Editing an antibody against a YlxR domain-containing protein

Our target was a YlxR domain-containing protein: MIDCNPTIVRFCVACRQLINRCRLLRVTRDYEYGIVIEKGVGRSAYICSHHVCIIEAYHKKRLQRALHCQVADTTYAALEQRLQCNGCRR

The starting antibody Fv, with heavy chain (HC) and light chain (LC) each numbered sequentially: VH: EVQLVESGGGLVQPGGSLRLSCAASGFTSNPLDVHWVRQAPGKGLEWVASIFTVLGYYSYADSVKGRFTISADTSKNTAYLQMNSLRAEDTAVYYCARPSDDGDPFALDYWGQGTLVTVSS VL: DIQMTQSPSSLSASVGDRVTITCRASQSFTYLFAWYQQKPGKAPKLLIYSASTLQSGVPSRFSGSRSGTDFTLTISSLQPEDFATYYCQQNDRENLFESTFGQGTKVEIK

All structures and binding effects here were computed, and would need experiments to confirm them.

1. We began with two edits together, HC F52W and HC G103R. The phenylalanine rested against target I55, and the glycine's backbone hydrogen-bonded to target H59. The variant showed reduced predicted binding to the target. It could not be placed reliably, so we had no new contacts to read. Either larger side chain might have crowded the interface, but their effects could not be separated.

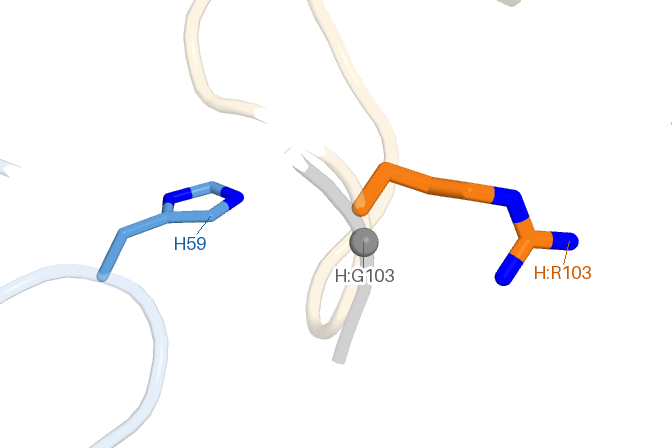
HC G103R beside target H59, with the old side chain in gray, the new one in orange and the target in blue. The close-ups each come from a single predicted structure, whose polar contacts are dashed; the text goes by what most predictions agree on, which may be fewer bonds.

2. Next came HC P105G, at a CDR-H3 proline that lay against target I55 and H59. The computed outcome was a loss of binding, and no dependable binding geometry emerged. Glycine has neither proline's ring nor its stiffness, so the edit probably removed contact surface and loosened the loop.

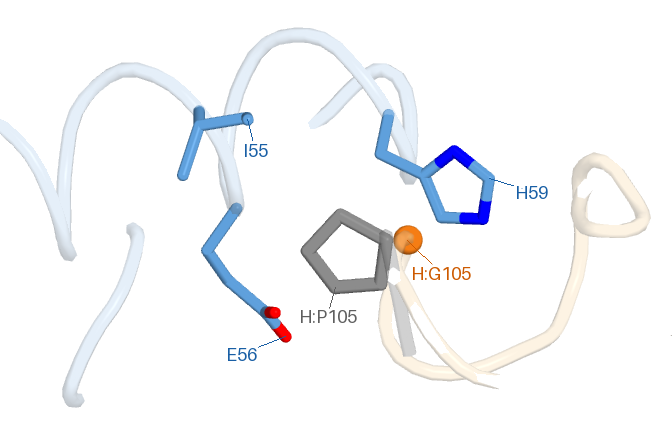
HC P105G overlaid on the earlier design's pose, with target I55, E56 and H59.

3. HC P31A replaced a CDR-H1 proline that leaned on target Y58. With this edit, the binder was predicted to hold the target about as firmly. Alanine only grazed Y58, which suggested that close packing by the proline ring was dispensable. We stayed with the starting design.

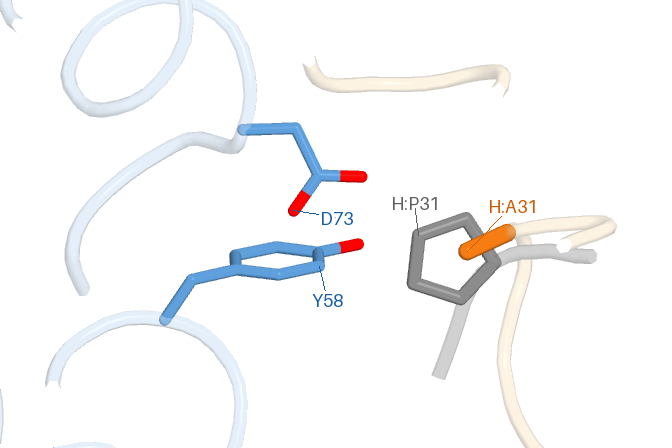
HC P31A with target Y58 and D73.

4. HC F106S changed a CDR-H3 phenylalanine that just brushed target I55. Benchmarked against the best design so far, the variant ranked lower for predicted binding. Its position on the target was uncertain. So faint a contact hardly explained the loss; perhaps the ring had supported the loop from within.

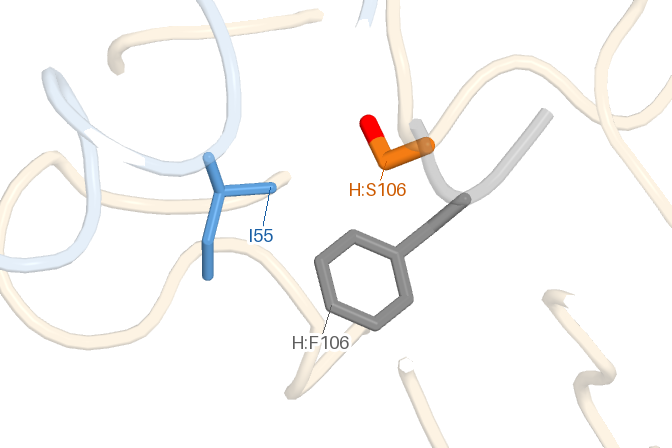
HC F106S with target I55.

5. LC L96F took us to CDR-L3, where the leucine sat against target H51 and V52. When it was introduced into the best design so far, modelled binding was left essentially unchanged. Phenylalanine kept V52 and exchanged H51 for target I55, apparently an even trade. The edit was not carried forward.

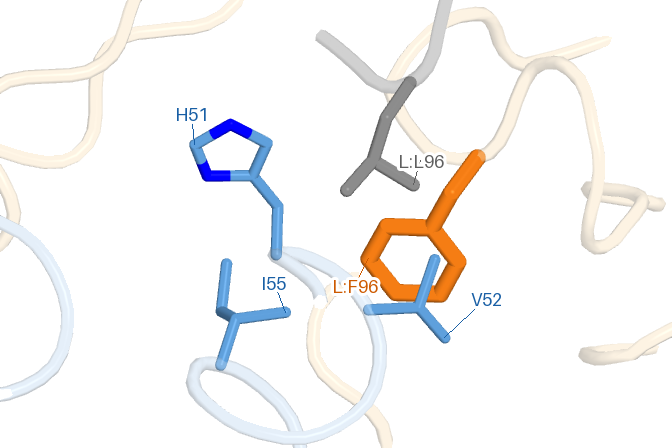
LC L96F with target H51, V52 and I55.

6. HC V54F and HC D101T came as a pair. The valine nestled against target Y58 and D73, while the aspartate skimmed target H59 and K60. The variant showed reduced binding in the prediction, with no trustworthy placement. Phenylalanine may have been too big for the valine's space, or losing a negative charge near K60 may have mattered.

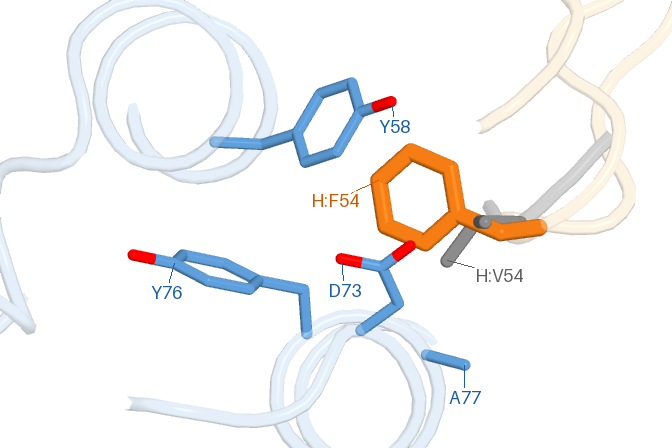
HC V54F with target Y58, D73, Y76 and A77.

7. HC G103P returned to the glycine whose backbone bonded to target H59. The predicted outcome was a loss of binding, and the complex was left unresolved. Glycine allows backbone shapes that other residues find difficult. A need for such a shape would fit both this proline and the earlier arginine, although arginine was never tried alone.

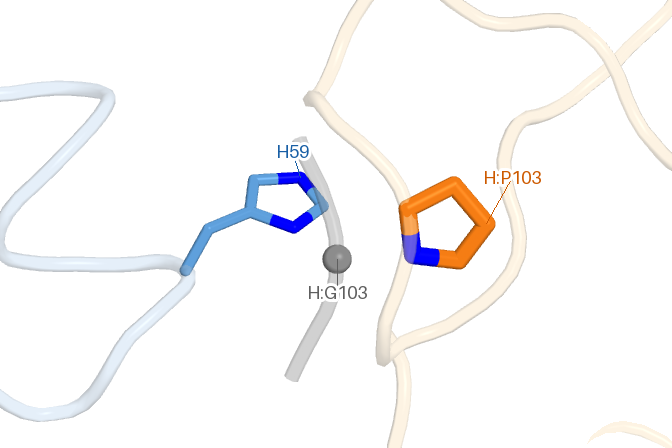
HC G103P with target H59.

8. HC P31T revisited the proline lying against target Y58. With threonine there, the binder was expected to hold the target less firmly. No contacts could be assigned with confidence. Since alanine had been tolerated, the likelier trouble was threonine's branched, polar side chain rather than the missing ring.

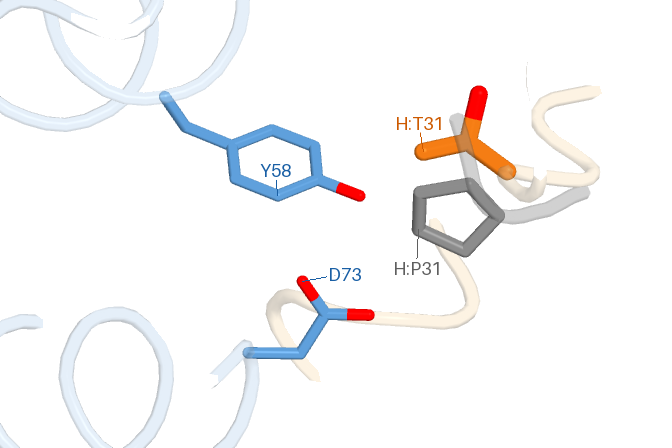
HC P31T with target Y58 and D73.

9. HC D33N was combined with HC L55Y. The aspartate had no lasting target contact, whereas the leucine was tucked against target I55, Y76 and E80. Set against the best design so far, the variant ranked lower for computed binding. It found no convincing placement. Tyrosine might have overfilled the leucine's niche, but we could not rule out an effect of HC D33N.

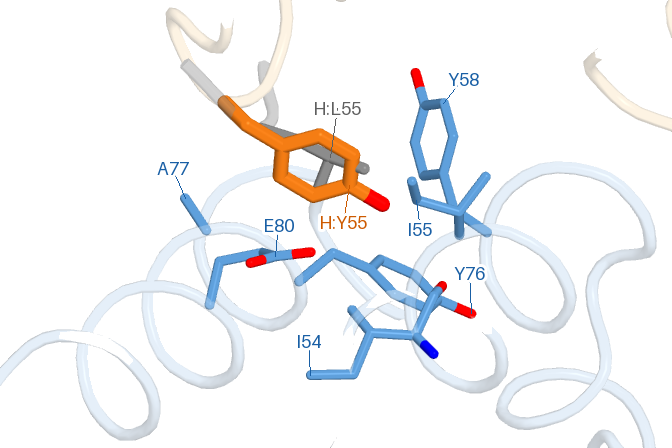
HC L55Y with target I54, I55, Y58, Y76, A77 and E80.

10. HC N30D altered a CDR-H1 asparagine in glancing contact with target H59. When it was introduced, predicted binding was weakened, and the bound arrangement became unclear. The two side chains are nearly the same shape, so the added charge, possibly repelled by target D73, or the lost hydrogen-bond donor was the likely cause. The starting design was still the best design so far.

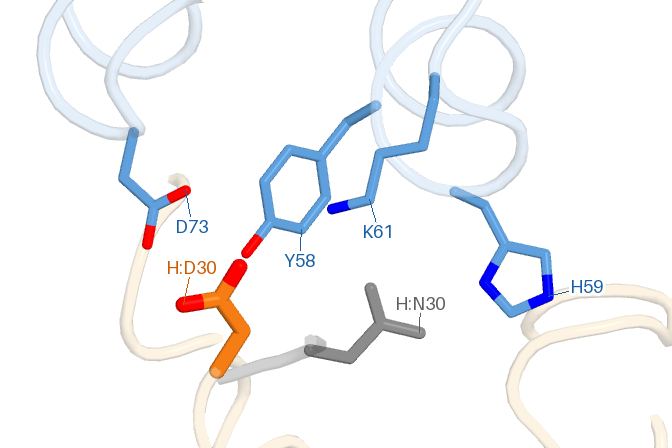
HC N30D with target Y58, H59, K61 and D73.

11. LC L32F replaced a CDR-L1 leucine that made no consistent contact with the target. The variant showed improved predicted binding and became the best design so far. Phenylalanine lightly touched target E56, while neighbouring LC Y31 lost its hydrogen bond to that residue. Those contacts did not account for the gain, though the larger ring may have filled space at the edge of the interface.

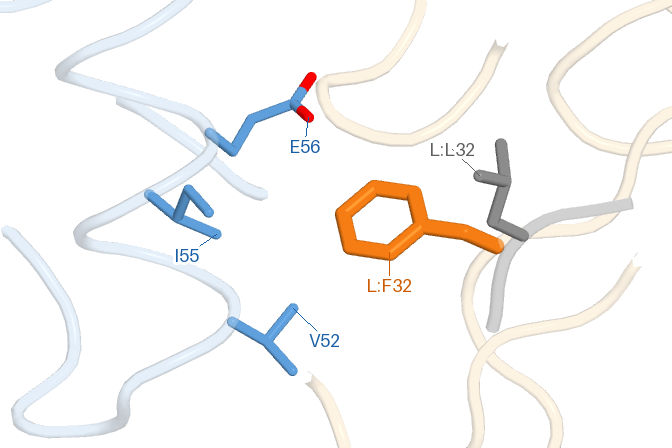
LC L32F with target V52, I55 and E56.

12. LC F97V changed a CDR-L3 phenylalanine that pressed against target H51. The modelled outcome was a gain in binding, and the edit was kept. Valine itself only brushed target V52 and I55, but the other chain gained contacts: HC L55 met target I54, HC Y57 met target I55, and HC D104 formed a salt bridge with target K60. Removing bulk plausibly let the target settle closer to the HC loops.

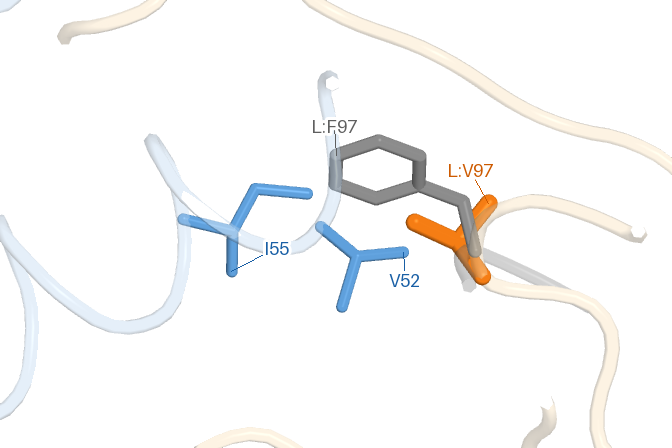
LC F97V with target V52 and I55, the unedited binder overlaid on the variant's pose.

13. HC L108F in CDR-H3 arrived with LC N95E in CDR-L3. Neither original residue was in regular contact with the target. With both edits, the binder was predicted to hold the target more firmly, and both were carried forward. HC F108 still made no stable contact, LC E95 grazed target H51, and LC Y31 now rested on target C53. A subtle repositioning of the loops was possible, but neither edit could be credited alone.

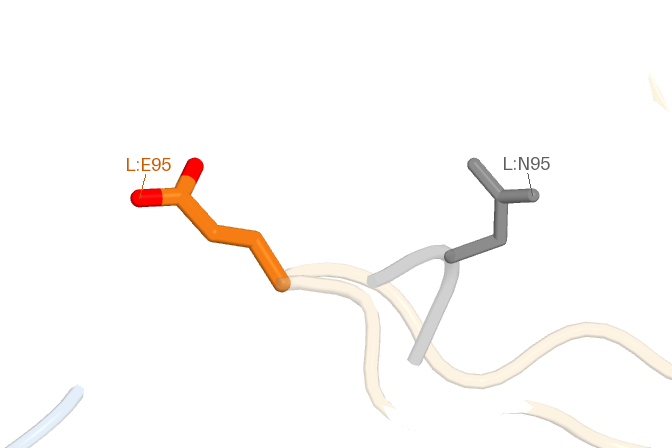
LC N95E, the unedited binder overlaid on the variant's pose, with no target residue near enough to draw.

14. HC S100R replaced a serine that hydrogen-bonded through its backbone to target H59. Benchmarked against the best design so far, the variant ranked lower for predicted binding, so serine stayed. Arginine preserved the backbone bond, but LC Y31 lost its contact with target C53. The long, charged side chain found no new partner and may have disturbed the fit nearby.

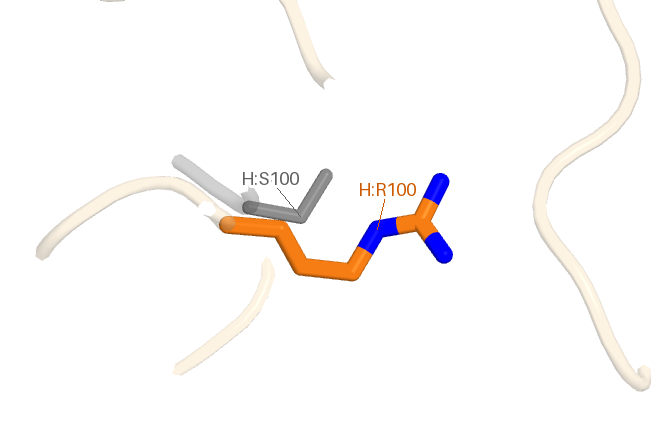
HC S100R, with no target residue close enough to show.

15. LC N91T edited a CDR-L3 asparagine without any persistent target contact. When it was introduced into the best design so far, computed binding was improved, and the edit was retained. Threonine made no persistent contact either, so the contacts offered no explanation. An effect on the shape of the loop was one possibility.

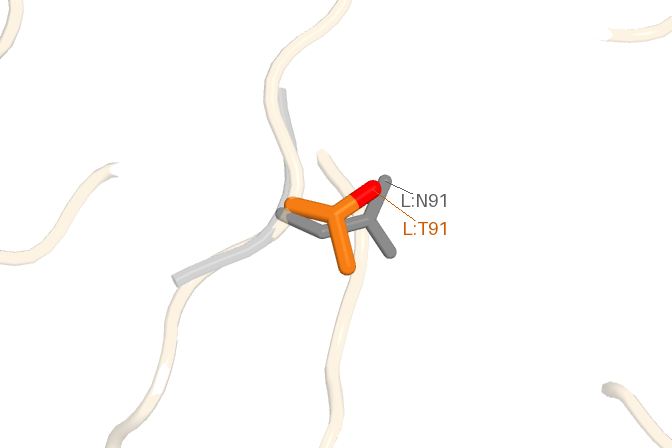
LC N91T, with no target residue near enough to appear.

That left us with the overall best design, which carried HC L108F together with LC L32F, N91T, N95E and F97V. It ranked far above the start for predicted binding, and its interface was modelled with confidence.

Its sequence was: VH: EVQLVESGGGLVQPGGSLRLSCAASGFTSNPLDVHWVRQAPGKGLEWVASIFTVLGYYSYADSVKGRFTISADTSKNTAYLQMNSLRAEDTAVYYCARPSDDGDPFAFDYWGQGTLVTVSS VL: DIQMTQSPSSLSASVGDRVTITCRASQSFTYFFAWYQQKPGKAPKLLIYSASTLQSGVPSRFSGSRSGTDFTLTISSLQPEDFATYYCQQTDREELVESTFGQGTKVEIK

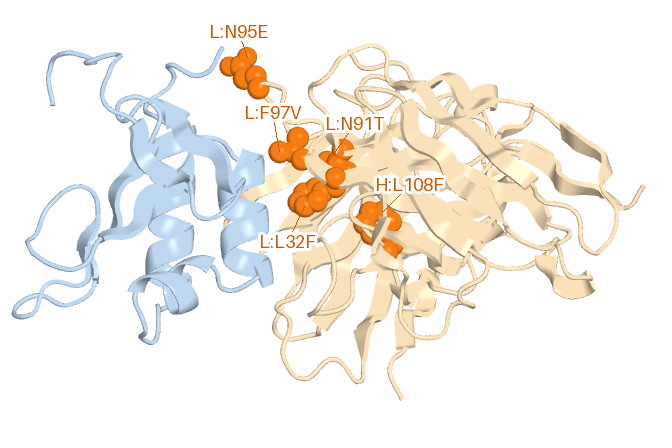
The whole final complex, with the target in pale blue, the binder in pale orange and the side chains that differ from the start as orange spheres.

So what did this target want from a binder? The predictions favored hydrophobic side chains of the right size along the target helix running through H51, V52, I55, Y58 and H59. In CDR-H2, aromatic HC F52 and Y57 covered target I55, while aliphatic HC V54 and L55 met target Y58 and, between them, reached target D73, Y76 and E80. At HC 31, also beside target Y58, proline or alanine served.

In CDR-H3, the predictions favored keeping the loop's shape. HC P99 and P105 lay against target H59, and the backbones of HC S100, D101 and G103 hydrogen-bonded to it. Acidic HC D104 paired with target K60, although it also sat near the like charge of target E56.

On the LC, they favored aromatic residues at 31 and 32, against target V52 and E56; in the final model, LC Y31 again hydrogen-bonded to E56. Valine was preferred over phenylalanine at LC 97, and the backbones of LC R93 and E94 bonded to target H50. Positions with little direct contact counted too, as threonine at LC 91 showed.

What the predictions argued against was stripping the rings from HC P105 or F106, replacing HC G103, or placing aspartate at HC 30, threonine at HC 31 or arginine at HC 100. Larger aromatics at HC 52, 54 and 55 also looked best avoided, though each was tried only alongside another edit.